# Editing a minibinder against a RICIN domain protein

The binder covered a surface made mostly of β-strands on a RICIN domain-containing protein from Streptomyces goshikiensis. This surface offered aromatic and aliphatic side chains for packing, exposed backbone for hydrogen bonding, and several charged groups. All structures here were computed, and each verdict on binding is a prediction from a modeled interface, not a measurement.

Target sequence: MASGAALALAGLALAAPSAEADVITFYSRLESASTANKCLGIYGGGTSNGTLAIQWSCNQNRDQYWFTESAGNTGGYLLKNLNGLCLEAPGWTNEPGAQLGQWSCHGGANQVWHISGEGYGGHRYQKTNSNLCISVEGGSPNNGARIIQWPCNNAADQYFKVGSIQVG

Starting binder, 82 residues: DGQDFDLSDPEAWKQYMEIILKAVKADKVKGTLDEIELFMKMLLYDIKYEIERETDPEAKKKQEEAKKLIEEILEVVKKKKQ

The predicted pose of the binder on its target:
Amino acid sequence: MASGAALALAGLALAAPSAEADVITFYSRLESASTANKCLGIYGGGTSNGTLAIQWSCNQNRDQYWFTESAGNTGGYLLKNLNGLCLEAPGWTNEPGAQLGQWSCHGGANQVWHISGEGYGGHRYQKTNSNLCISVEGGSPNNGARIIQWPCNNAADQYFKVGSIQVG
Amino acid sequence: DGQDFDLSDPEAWKQYMEIILKAVKADKVKGTLDEIELFMKMLLYDIKYEIERETDPEAKKKQEEAKKLIEEILEVVKKKKQ
Repeated sequence: MASGAALALAGLALAAPSAEADVITFYSRLESASTANKCLGIYGGGTSNGTLAIQWSCNQNRDQYWFTESAGNTGGYLLKNLNGLCLEAPGWTNEPGAQLGQWSCHGGANQVWHISGEGYGGHRYQKTNSNLCISVEGGSPNNGARIIQWPCNNAADQYFKVGSIQVG
Repeated sequence: DGQDFDLSDPEAWKQYMEIILKAVKADKVKGTLDEIELFMKMLLYDIKYEIERETDPEAKKKQEEAKKLIEEILEVVKKKKQ
């Protein structure tokens, strides 16, 4: 759905008057700090396990909204999108340059990310028990650029800003 | 689906932080207090970064107001965790 309010432009703009009804959530887009208006998303807006993560023009699709959920006593977090799937290193790989994807949330180490740095108005996410951070491959400014794990560094292509917040 | 707010619109920041503050006070936010705190700290860093880069005095004033609300939300969360 183009929006939950595709039928009514103003419906969700008045969320405050429904305070007695609703529990709100904080899903946010993760905007690339290296390229304005490019967001961490899932290829084709896919909802299946194994669909790969890409950089794409920021939009309001469910695959671009992420909740940073505590991963228990690990000190790290799951990145769970609005489709209910977690960002992960497929097959538990620690190979530098491997593309990330989504999978059913299970809390394994390949789905656990630590916030290991601040810069460029955003945050860097480091996979638990590794020196690998979520990165835009090659610092590419393009739609379809692969979201990979890469040795953590201070380059802007490893930082993601809260570009927009969905408040329900 | 909720509403998105644009980081370049300081008035939208204020409006949404007011909504969030009320919801946190009323225990109407999904997530643990630690998760809420993390998210608000991320926003605090983000808005501080934007304030440093803002050249329009009126926009900067509104961003400072929003920053104050984020700080107030964090204080409420801190008290609830005690």

The binder's short N-terminal strand ran beside target Ser164 to Val167. Its first helix and the following loop covered target Ile24 and Phe26, while its second helix stretched from target Phe67 to Tyr120. Each round edited the best design so far, called the incumbent.

## Round 1: F39V/M42R

In the binder's second helix, Phe39 rested on target Phe26, Ser28, Val162 and Ile165, and Met42 on target His123. The pair of edits was predicted to destabilize the complex severely and was dropped.

Val39 reached only Phe26 and Ile165, while Arg42 left His123 for target Gly163 and a salt bridge with target Glu31. The new charge pair probably could not repay the lost packing, though neither edit can be blamed alone.

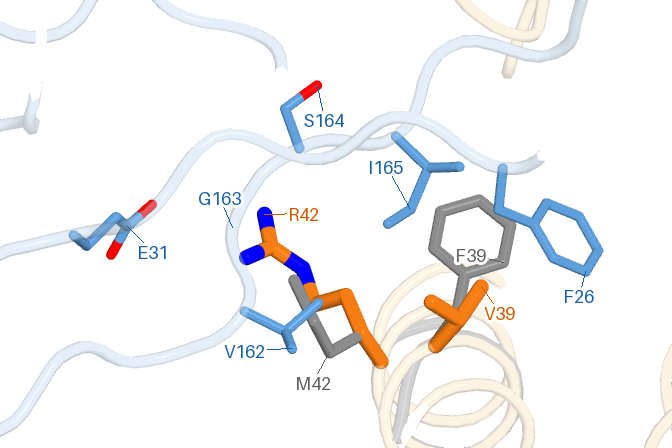
F39V/M42R near target Phe26, Glu31 and Ile165, with the old binder overlaid on the new pose, old side chains gray, new ones orange and target residues blue. Each close-up shows one of several predicted models, with close polar atoms joined by dashes; the discussion ignores those that don't recur across predictions.

## Round 2: D4T/G31H

Asp4, in the binder's strand, hydrogen-bonded to target Gln60 and Tyr65; loop residue Gly31 only grazed target Phe67. Together the edits were predicted to boost binding, and the variant became the incumbent.

Thr4 kept the Gln60 bond and exchanged Tyr65 for packing against target Gln166. His31 lay against target Thr25, Phe26 and Phe67 and hydrogen-bonded to the Phe26 backbone. A ring where glycine had no side chain plausibly filled empty space, although Thr4 may also have contributed.

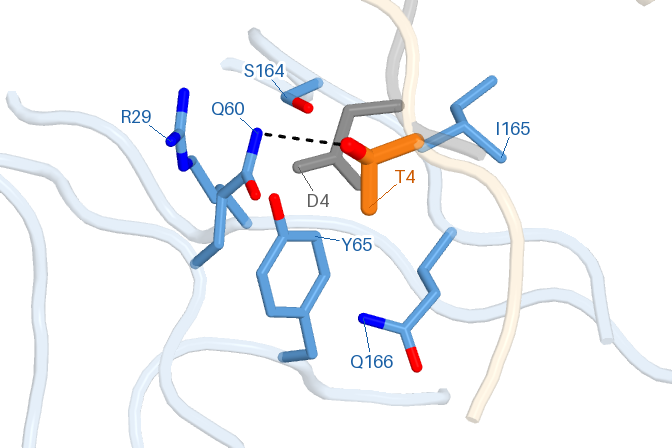
D4T with target Gln60, Tyr65 and Gln166.

## Round 3: F5R/K30E

Binder Phe5 made backbone hydrogen bonds with target Ser164 and Ile165 and leaned on the latter. Loop residue Lys30 paired with the backbone of target Ile24 and touched Thr25. Predicted binding hardly changed, so the incumbent stayed.

Arg5 retained only the Ile165 backbone bond, and Glu30 reproduced the lysine's contacts. Main-chain bonding can survive a change of side chain, which may explain the tolerance.

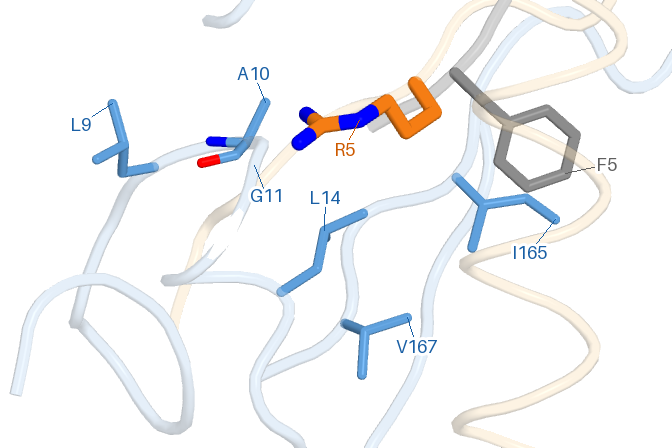
F5R with target Ile165 and Val167.

## Round 4: G2A/I19L

Binder Gly2 skimmed target Gln166 to Gly168, and Ile19, in the first helix, scarcely reached target Ile24. The edits were predicted to be tolerated, without benefit, and were not kept.

Ala2 remained peripheral, Leu19 met target Val167, and binder Asp1 lost its salt bridge to target Arg62. These changes may have been minor or offset one another.

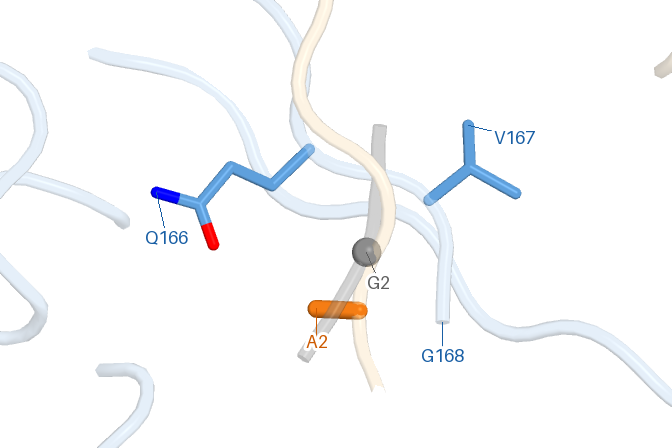
G2A beside target Gln166, Val167 and Gly168.

## Round 5: Q3M/F5L

In the binder's strand, Gln3 paired with the backbone of target Val167, and Phe5 engaged target Ser164 and Ile165. The prediction was essentially neutral, leaving the incumbent in place.

Met3 preserved the backbone bond, but Leu5 made only glancing contact. The contacts do not explain why that loss cost so little.

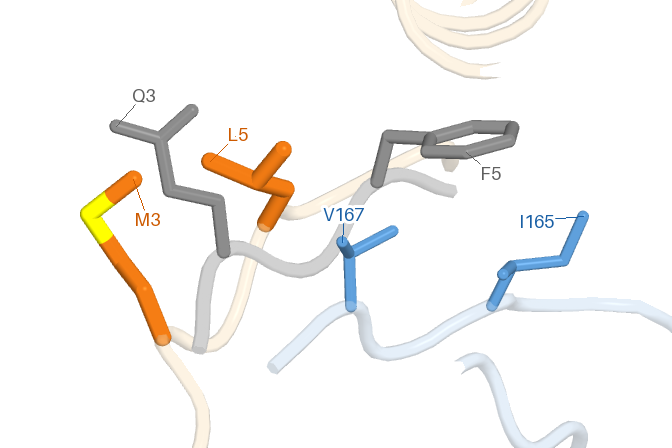
Q3M/F5L with target Ile165 and Val167.

## Round 6: F39H

Binder Phe39 now sat against target Phe26, Ser28, Phe67 and Ile165. Histidine was predicted to stabilize the complex and was carried forward.

His39 kept Phe26 and Ile165, and binder Leu38 regained target Thr68, but other contacts disappeared, including a salt bridge from binder Glu50 to target Lys161. The gain belongs to this single edit, yet the contacts do not readily explain it. A smaller, more polar ring may have fitted the site more comfortably.

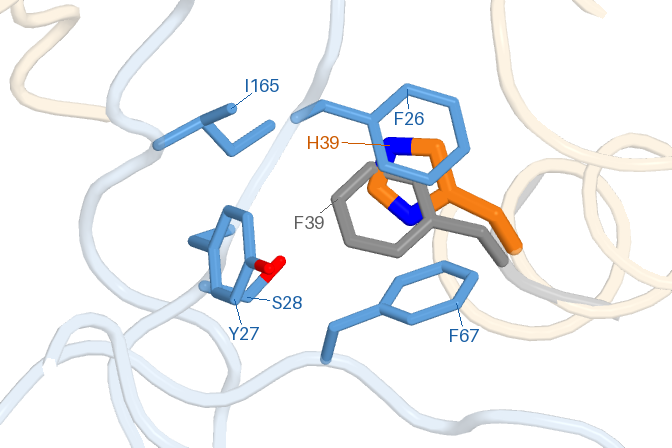
F39H among target Phe26, Ser28, Phe67 and Ile165.

## Round 7: S8L

Ser8, in the loop after the binder's strand, lightly brushed target Gly163. Leucine was predicted to be highly damaging and was discarded.

Leu8 merely grazed target Arg29. Elsewhere, binder Tyr16 lost target Ile165 and Val167, and binder His39 traded Ile165 for target Phe67. The leucine may have disturbed the loop and nearby packing while burying little of its own hydrophobic surface.

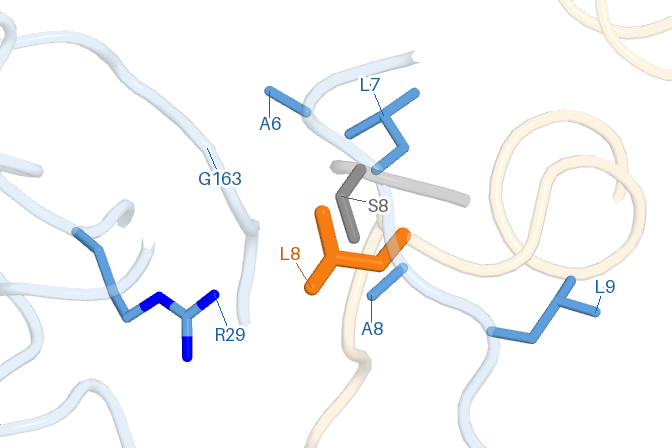
S8L near target Arg29 and Gly163.

## Round 8: F5L/L43Y

Binder Phe5 bonded to target Ser164 and Ile165 and touched Val167, while Leu43, in the second helix, rested on target Val162. This combination was predicted to diminish binding, and the incumbent stood.

Leu5 again made little contact, whereas Tyr43 spread over target Phe26, Ser28, Val162 and Ile165. Binder Glu35, His39 and Met42 each gave up some packing. Since F5L had been tolerated alongside Q3M, crowding by tyrosine seems the likelier cause, though it was not tested alone.

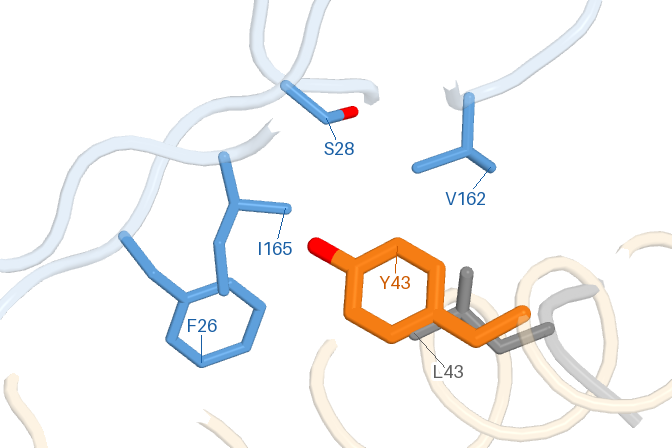
L43Y with target Phe26, Ser28, Val162 and Ile165.

## Round 9: L7D/K30N

Binder loop residue Leu7 nestled against target Val162, Gly163 and Ile165 and paired with the Gly163 backbone; Lys30 engaged target Ile24 and Thr25. The edits were predicted to destabilize the complex greatly and were rejected.

The binder shifted position. Asp7 formed a salt bridge with target Arg29, Asn30 kept only the Ile24 backbone bond, and binder Phe5 lost its pairing with Ile165. A carboxylate is costly to bury against hydrophobic groups, making L7D the main suspect, although K30N may have contributed.

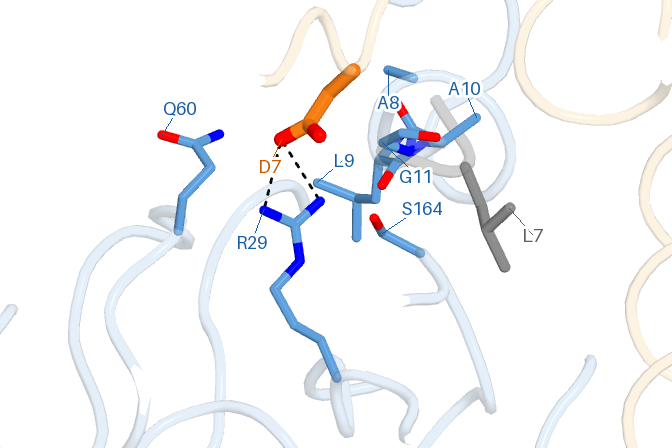
L7D near target Arg29, Gln60 and Ser164, with the old binder overlaid on the new pose.

## Round 10: Q3N/L43F

Binder Gln3 shared a backbone bond with target Val167, and Leu43 contacted target Val162. Changing both was predicted to be damaging, so neither edit was retained.

Asn3 lost that bond, Phe43 covered target Phe26, Val162 and Ile165, and binder Phe5 came unpaired from Ile165. As with tyrosine, a large ring at position 43 may have strained the fit, but the strand edit could also be responsible.

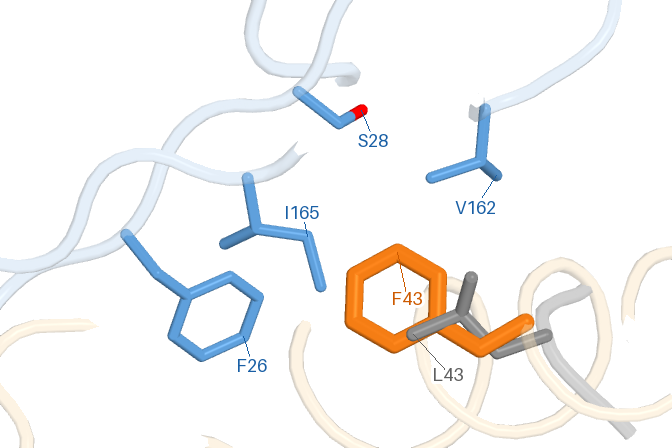
L43F with target Phe26, Val162 and Ile165.

## Round 11: Y16A/H39T

Tyr16, in the binder's first helix, lay on target Ile165 and Val167, and binder His39 on target Phe26 and Ile165. The smaller side chains were predicted to be tolerated but did not displace the incumbent.

Ala16 had no lasting target contact, and Thr39 touched only Phe26. Binder Ile20 and Met40 picked up Val167 and Phe26, respectively, suggesting that neighbors compensated.

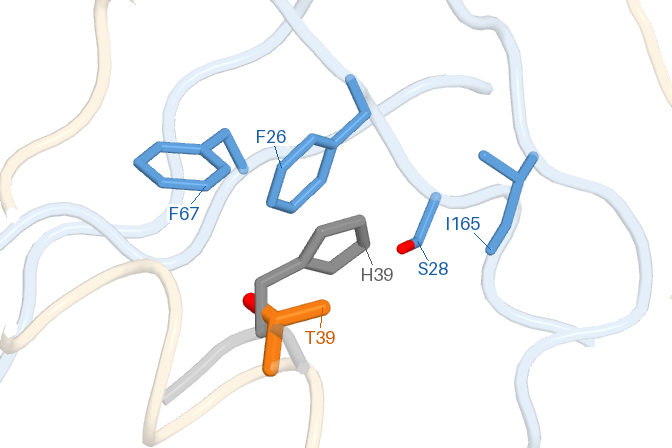
H39T among target Phe26, Phe67 and Ile165.

## Round 12: K30R

Binder Lys30 bonded to the backbone of target Ile24 and leaned on Thr25. Arginine left predicted binding about the same and was not adopted.

Arg30 preserved those contacts and added target Val23. Taken with the earlier glutamate, this suggested that charge mattered little here.

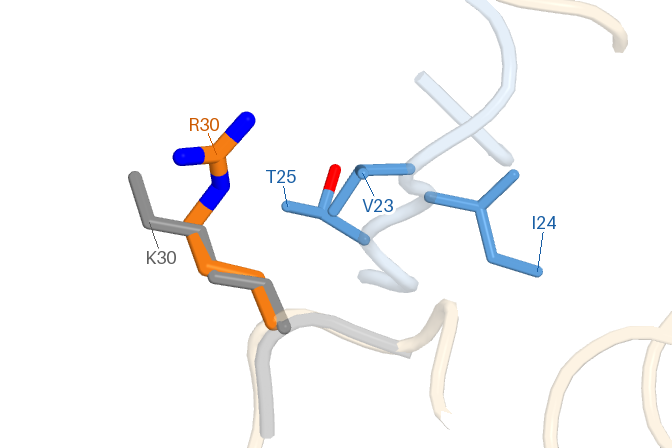
K30R beside target Val23, Ile24 and Thr25.

## Round 13: D1Y

At the binder's N-terminus, Asp1 formed a salt bridge with target Arg62. Tyrosine was predicted neither to boost nor to diminish binding appreciably, and the incumbent remained.

Tyr1 hydrogen-bonded to target Thr25 and touched target Tyr27, Leu82 and Gln166 to Gly168. This broad contact perhaps only repaid the lost salt bridge and the cost of ordering a chain end.

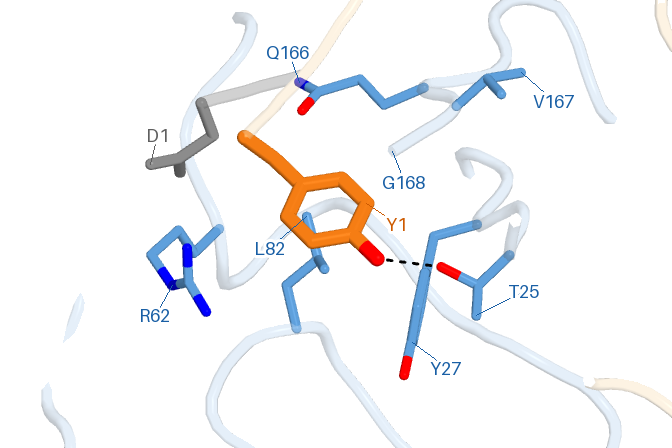
D1Y with target Thr25, Tyr27, Arg62 and Gln166.

## Round 14: Y16L/D46Q

Binder Tyr16 covered target Ile165 and Val167, while Asp46, in the second helix, hovered near target Gly121 to His123 and Val162. The pair was predicted to be advantageous and entered the incumbent.

Leu16 retained Ile165, and Gln46 settled against Val162, hydrogen-bonding to its backbone. Binder His39 exchanged Ile165 for target Phe67 and Thr68, bonding to the Thr68 backbone. Glutamine's longer reach and hydrogen-donating amide plausibly helped, but its effect cannot be separated from that of Leu16.

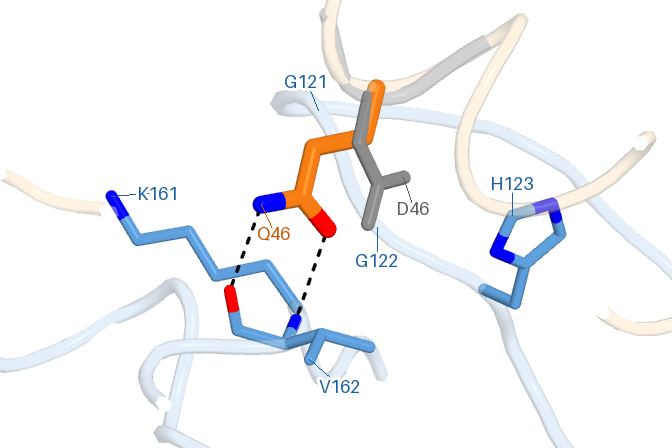
D46Q near target His123, Lys161 and Val162.

## Round 15: M42V/Y49H

Along the binder's second helix, Met42 touched target Ile115 and His123, and Tyr49 touched target Tyr120 and Gly121. No clear change in stability was predicted, and the edits were set aside.

Val42 kept His123, and His49 preserved the tyrosine's contacts. A smaller hydrophobic residue and a different ring apparently sufficed.

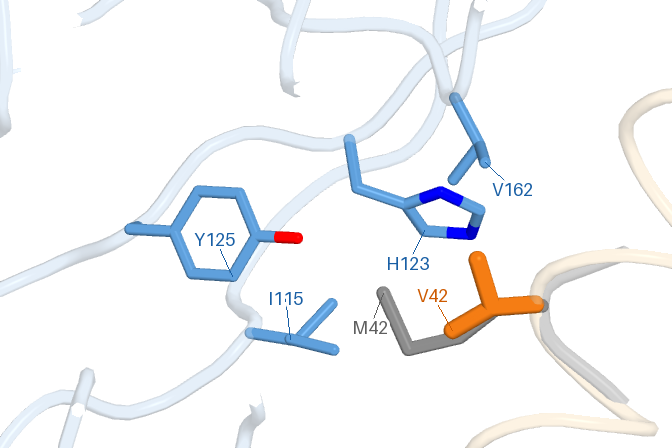
M42V with target Ile115, His123 and Tyr125.

## The resulting design: D4T/Y16L/G31H/F39H/D46Q

The best design combined the edits of rounds 2, 6 and 14 and was predicted to bind far better than the starting binder.

Final sequence: DGQTFDLSDPEAWKQLMEIILKAVKADKVKHTLDEIELHMKMLLYQIKYEIERETDPEAKKKQEEAKKLIEEILEVVKKKKQ

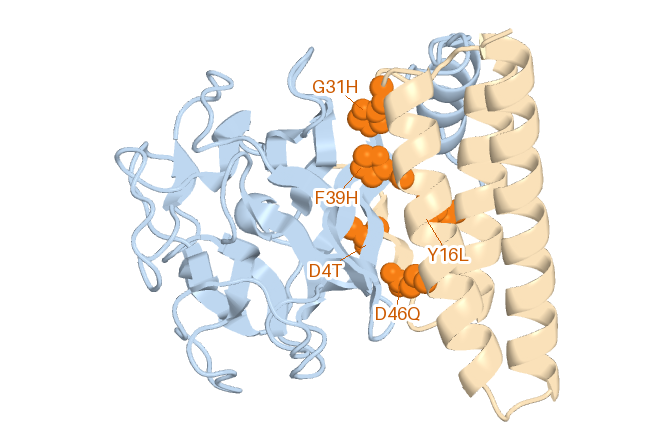
The whole final complex, with the target pale blue, the binder pale orange and side chains that differ from the start as orange spheres.

## What this target wants from a binder

The predictions favored closely fitted packing over target Phe26, Phe67, Val162 and Ile165, flanked by backbone pairing. Binder residues 3, 5 and 7 paired with the target's C-terminal strand, and residues 28 and 30 with target Ile24. Binder Glu35, Leu38 and Tyr45 also lined the interface but were never varied.

On the binder, the clearest preference was histidine over phenylalanine at 39. Thr4 with His31, and Leu16 with Gln46, were favored as pairs, each adding a side chain that both packed and hydrogen-bonded to target backbone. The predictions also supported keeping leucine at 7 and 43, serine at 8 and a nonpolar residue at 42, while positions 1, 30 and 49 accepted alternatives.

They argued against leucine at 8 and, less certainly because the edits were paired, against aspartate at 7, large aromatic rings at 43, and Val39 with Arg42. New salt bridges did not rescue predicted binding when they came at the expense of hydrophobic packing.